The target was a DUF6538 domain-containing protein from Sphingomonadaceae.

Target sequence: MLKMRLMTHVRRSSDGGFEVRIVVPPDLQSTVGKANLTKRLGRLSMLEANRRAAPVICHFQRVLEQARAGCDDVGPPAQTALPMSRGQT

Starting minibinder sequence: MRVMLFLVDLNLNVRAYLVEVKRLKDVLNSKTFRRIMRRYRGGRATILDPEKYGFQVRIATKRGTVNIHAEIYEEPPN

Co-folded model of the target and the binder:
Amino acid sequence: MLKMRLMTHVRRSSDGGFEVRIVVPPDLQSTVGKANLTKRLGRLSMLEANRRAAPVICHFQRVLEQARAGCDDVGPPAQTALPMSRGQT
Amino acid sequence: MRVMLFLVDLNLNVRAYLVEVKRLKDVLNSKTFRRIMRRYRGGRATILDPEKYGFQVRIATKRGTVNIHAEIYEEPPN
Repeated sequence: MLKMRLMTHVRRSSDGGFEVRIVVPPDLQSTVGKANLTKRLGRLSMLEANRRAAPVICHFQRVLEQARAGCDDVGPPAQTALPMSRGQT
Repeated sequence: MRVMLFLVDLNLNVRAYLVEVKRLKDVLNSKTFRRIMRRYRGGRATILDPEKYGFQVRIATKRGTVNIHAEIYEEPPN
């Protein structure tokens, strides 16, 4: 009875709702400060879970891209970049 | 088969499109997908996380990143 599959990075949480979860690679965990990036979505249909997960996945992927840029032996200049938190639905 | 596309725009707003294709990979040649890519021409597209049931296209533009999430979708019988 599966009409829609959950997108990559979307999973059921223990409370019966859905969440986005992306495992932080071990080499980036000190930079990110976390082992996982997670966001609860609540109790939704699979379609709505995927719909709400899409922008969250994009945001988390950006966090990891920024962390990796700082870890690739490029000496970081004094930059603090958080431009992506302005857009909201 | 039906594939749901979630377009995440520059402001992280989501639009949903339903595309009917024979195979998941055929989404990339669909009219709907081509229309979206035309809207963001000038951007650099990269396909991410290709899986059996879905994939993501990241479009890097001068104004930021736009994303398309594709996932197989079947409506309930009702």

All structures and binding effects described here were predicted by computation rather than measured.

The first candidate carried H69K and was predicted to bind far less tightly than its parent, the starting design. On binder strand 5, H69 had rested against target M7, A54 and I57, whereas the lysine variant could not be placed reliably. A flexible, charged chain presumably suited this nonpolar patch poorly.

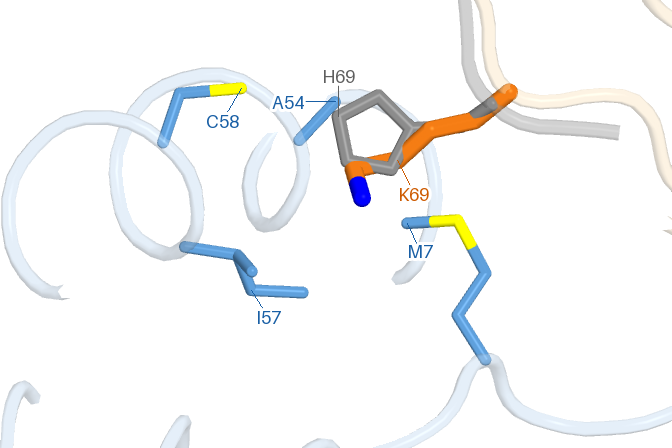
H69K beside target M7, A54, I57 and C58, with the old side chain gray, the new one orange and target residues blue. Each close-up shows one of several predicted models, with close polar atoms joined by dashes; the text follows the consensus of the predictions, so the two can differ.

The predicted effect of D49N on affinity was beneficial, and this candidate became the parent. In a binder loop, D49 had only grazed target H9; asparagine also brushed target T8 and Q61. Such light contacts explained little, although removing a charge at the interface may have helped.

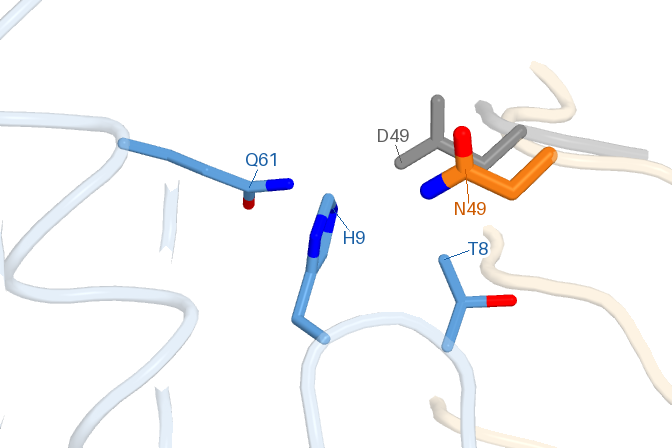
D49N with target T8, H9 and Q61.

The E71Q/P77D candidate appeared in the models to bind more strongly, and both substitutions were kept. On strand 5, Q71 retained glutamate's contacts with target M4 and M7 and added a hydrogen bond to the target R5 backbone, plausibly because an amide can donate where a carboxylate cannot. Near the binder's C-terminus, D77 reached target M1, which proline had not. Their contributions were not separated.

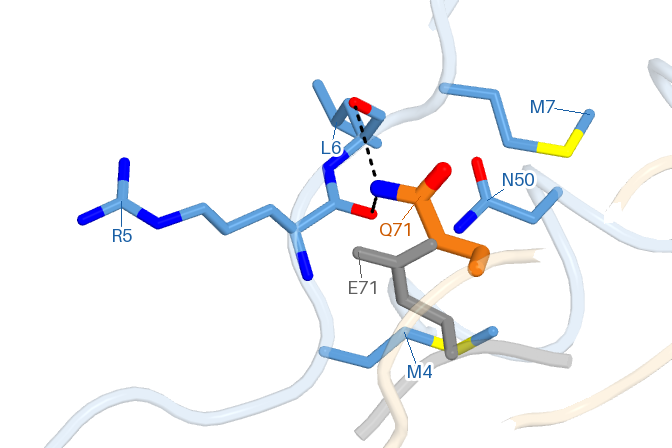
E71Q with target M4, R5, M7 and N50.

With V8M and N49S, the parent was expected to remain much the better binder. No dependable complex emerged. V8, on strand 1, had fitted against target A54, P55 and C58, while N49 touched target T8 and, in this parent, hydrogen-bonded to H9. Methionine may have crowded the helix, or serine may have been too short.

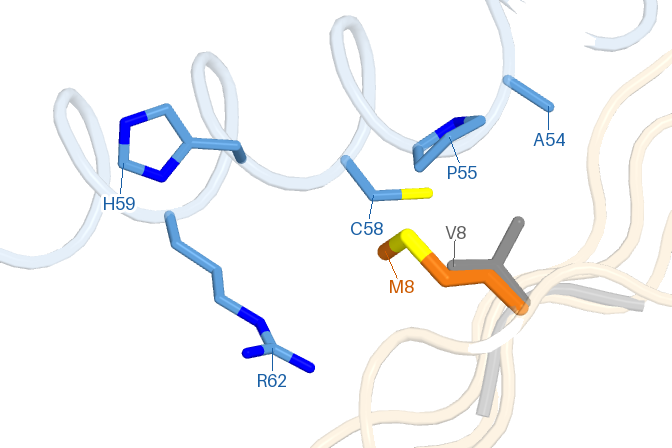
V8M, overlaid on the parent's pose, with target A54, P55 and C58.

Together, E51K, Y53G and H69F probably made little difference to predicted binding, and the parent was retained. Loop residue 51 still touched target T8 but lost its hydrogen bond, and G53 gave up most of tyrosine's contact with target L2 and R5. F69 covered target M7, A54, I57 and C58, as histidine had. Losses and gains may have cancelled.

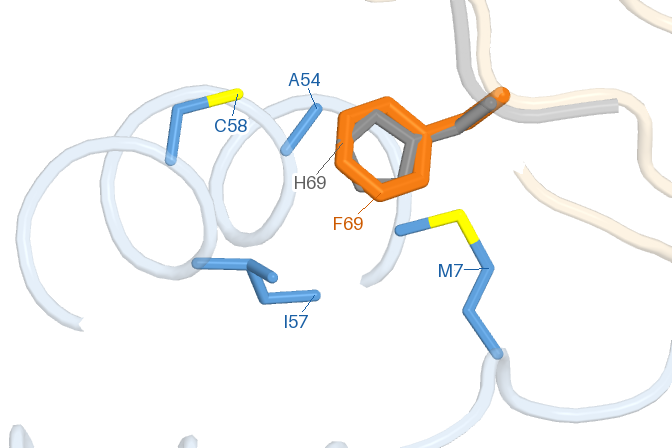
H69F with target M7, A54, I57 and C58.

After H69F and E74R, the binder was predicted to bind tighter, and both were carried forward. F69 offered the same patch a wholly nonpolar ring. In the C-terminal loop, E74 had touched target L2; the longer arginine also reached M1 and hydrogen-bonded to the L2 backbone. Either substitution could have supplied the gain.

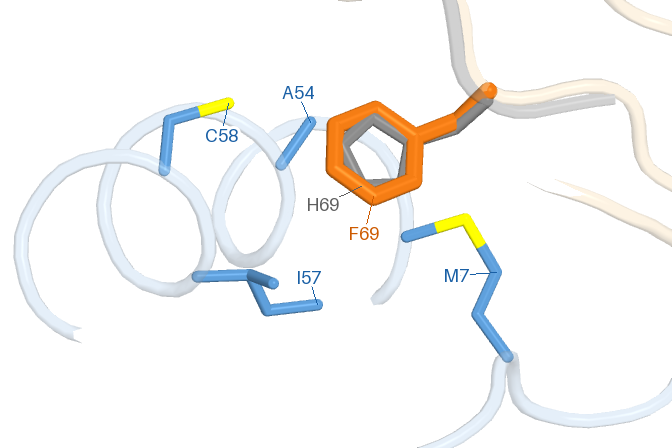
H69F against target M7, A54, I57 and C58.

The A16V/Y53D complex was computed to be less tight than the parent's. On strand 2, valine reached target R51, which alanine had not, and D53 added a salt bridge to the existing contact with target R5. Binder P76 met target M1, but Y73 lost target L47 and R74 lost its hydrogen bond. Those losses may have outweighed the new charge pair.

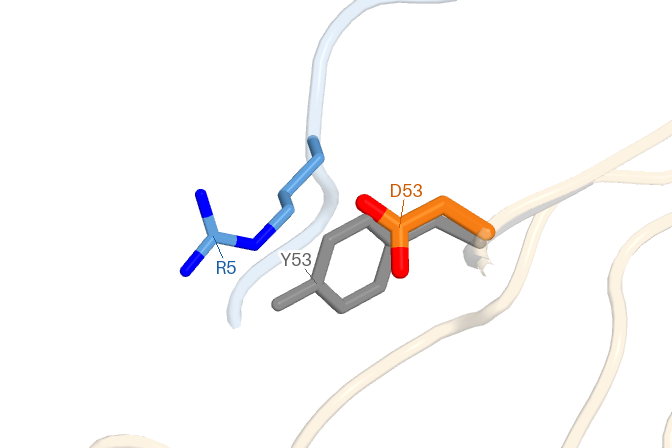
Y53D with target R5.

The expected effect of F6D, N49L and Y73W on affinity was strongly detrimental, and the binding mode became uncertain. On strand 1, F6 had lain against target M7, N50 and R51; N49 had skimmed target H9 and Q61, and loop residue Y73 had covered target M4 and L47. Replacing the F6 ring with a small charged group was a plausible, but not isolated, cause.

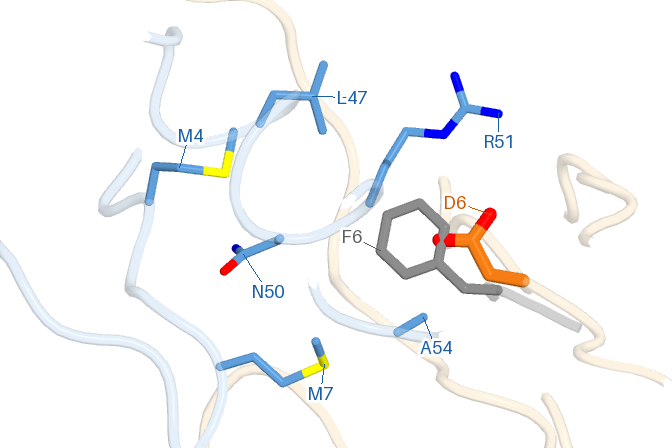
F6D with target M7, N50, R51 and A54.

The A16V/F69Y/R74T candidate seemed, as modelled, to bind less strongly. V16 again met target R51, and Y69 kept phenylalanine's contacts while hydrogen-bonding to target Q61 and the C58 backbone. T74 preserved the bond to target L2 but exchanged M1 for K3. Binder D9, L10 and L12 gained contacts along the target helix, whereas binder R58 lost its hydrogen bond to Q61. The many new contacts brought no net benefit.

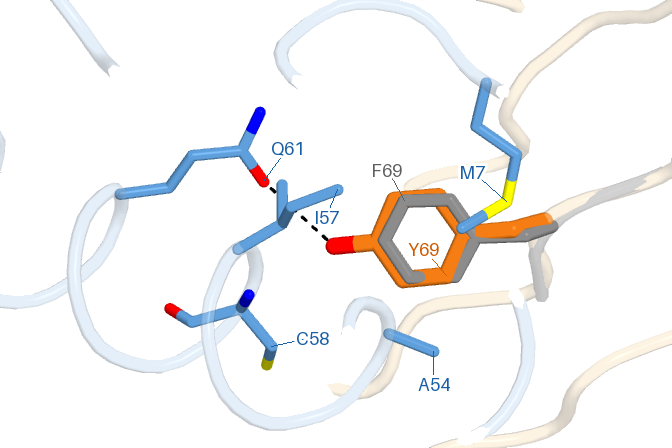
F69Y with target M7, A54, I57, C58 and Q61.

With N67F and D77V, the parent was predicted to stay the better binder. On strand 5, F67 extended asparagine's contact with target C58 to Q61, while V77 lost target M1. The binder T65 backbone gained a hydrogen bond to target R62, but Q56 and R58, on binder strand 4, both lost theirs to Q61. The bulky ring may have displaced them.

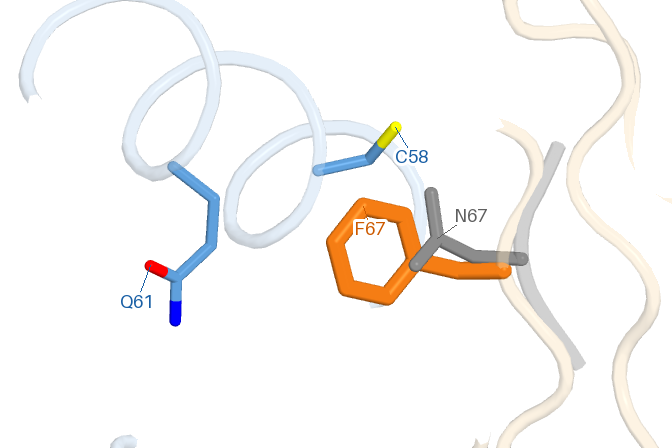
N67F with target C58 and Q61.

Y73E with R74E probably impaired binding, according to the prediction. E73 only grazed target K3 and M4, where tyrosine had covered M4 and L47. E74 gave up arginine's hold on target M1 and L2 for a backbone pairing with K3. Acidic side chains seemed poor replacements on this partly nonpolar surface, despite the nearby lysine.

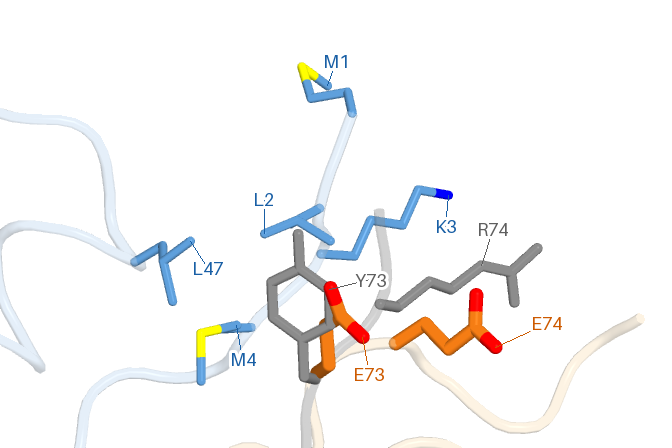
Y73E and R74E with target M1, L2, K3, M4 and L47.

After N67L and F69Q, the binder was expected to bind much more loosely, and no arrangement on the target was convincing. N67 had touched target C58, and F69 had spanned M7, A54, I57 and C58. Like H69K, the result suggested that position 69 needed a ring, although leucine may have contributed.

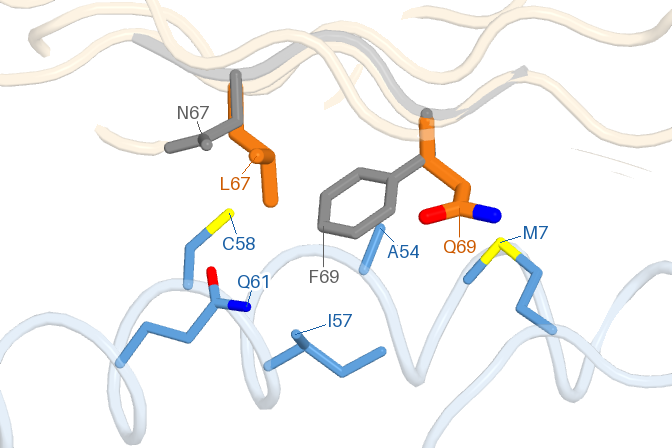
N67L and F69Q, overlaid on the parent's pose, with target M7, A54, I57, C58 and Q61.

The V14L/R74Y complex was modelled to be about as tight as the parent's and was not adopted. On strand 2, leucine added target R51 to valine's contact with P55. Y74 left target M1 and L2 to lie against K3 and R5, pairing backbones with K3. Binder L10 gained a backbone hydrogen bond to target R62, and L12 reached H59 and R62. The new contacts apparently only replaced what was lost.

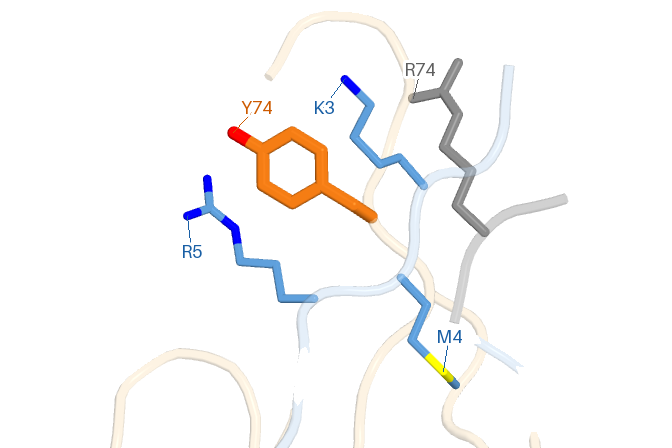
R74Y with target K3, M4 and R5, the parent overlaid on the new pose.

The computed effect of N67K on affinity was detrimental. Lysine kept the contact with target C58 and hydrogen-bonded to Q61, and binder L10 and L12 made the same gains as before. However, binder Q56 and R58 lost their bonds to Q61, and R58 its salt bridge with target E65. As with phenylalanine, a larger residue here appeared to disrupt the neighboring polar network.

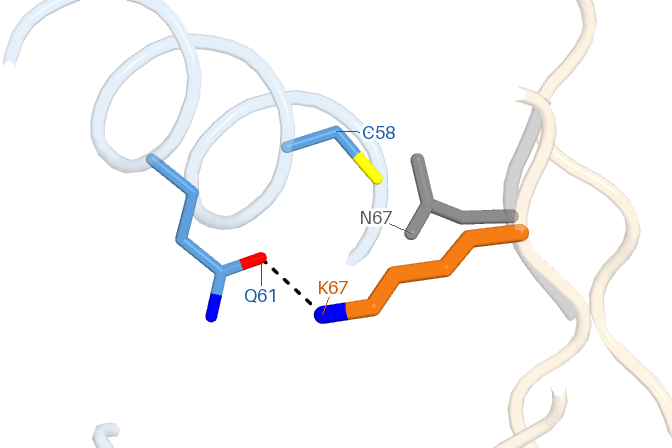
N67K with target C58 and Q61.

The N29K/L48I/P50I candidate was predicted to bind more strongly and became the parent. Position 29, in binder helix 1, and loop position 50 made no lasting target contact before or after. I48, on strand 3, just reached target Q61, which leucine had not. The contacts did not explain the gain.

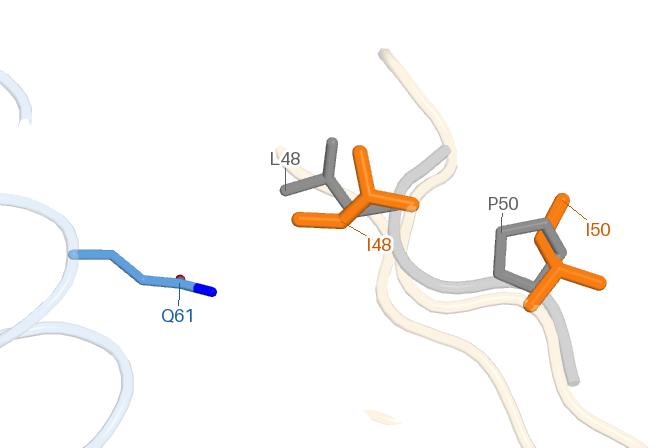
L48I and P50I with target Q61.

With F6I and A16V, the parent was expected to remain the better binder. I6 touched target A54 instead of phenylalanine's partners M7, N50 and R51, while V16 again reached R51. Isoleucine may have been too small to replace the ring, although A16V had also accompanied earlier declines.

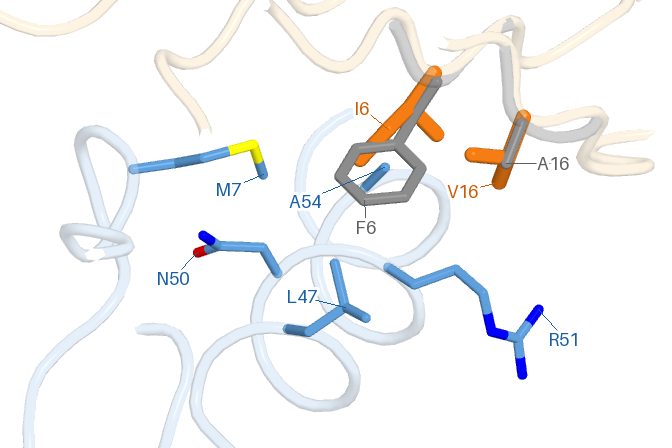
F6I and A16V with target M7, N50, R51 and A54.

A16D with Y53L probably weakened predicted binding. Unlike alanine, D16 reached target R51 and formed a salt bridge. L53 still touched target R5 but lacked tyrosine's hydrogen bond to it and contact with L2. Binder I72 also lost target L2, and R74 lost M1. The salt bridge apparently did not offset the reduced contact with the target's N-terminus.

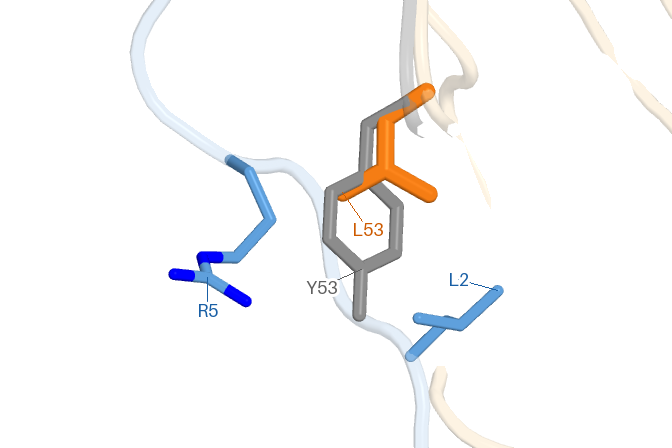
Y53L with target L2 and R5.

The best design combined N29K, L48I, D49N, P50I, H69F, E71Q, E74R and P77D. Its interface was modelled with confidence, and its predicted binding was far better than that of the starting design.

Final sequence: MRVMLFLVDLNLNVRAYLVEVKRLKDVLKSKTFRRIMRRYRGGRATIINIEKYGFQVRIATKRGTVNIFAQIYREPDN

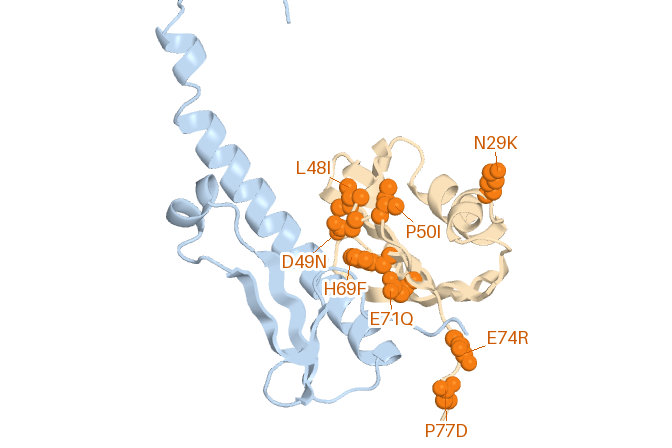
The final complex, with the target pale blue, the binder pale orange and the substituted side chains as orange spheres.

Overall, the predictions favored a binder that covered the target's helical face and held its N-terminal loop. On the helix side, they favored a ring at binder position 69, with phenylalanine retained, over target M7, A54, I57 and C58, flanked by aromatic F6 and Y73 and nonpolar M4, V8 and V14. A small N67 left room for binder Q56 and R58 to engage target Q61 and E65. Along the target's loop, neutral amides at binder positions 49 and 71 supplied hydrogen bonds, supported by E51, Y53 and R74, though position 74 appeared more tolerant.

The predictions disfavored lysine at binder position 69 and larger residues at 67. Candidates that removed the ring at 6, enlarged 8 or 16, or made 73 and 74 acidic also fared worse, although those changes were never isolated. New salt bridges and hydrogen bonds brought no predicted advantage when established contacts were lost with them.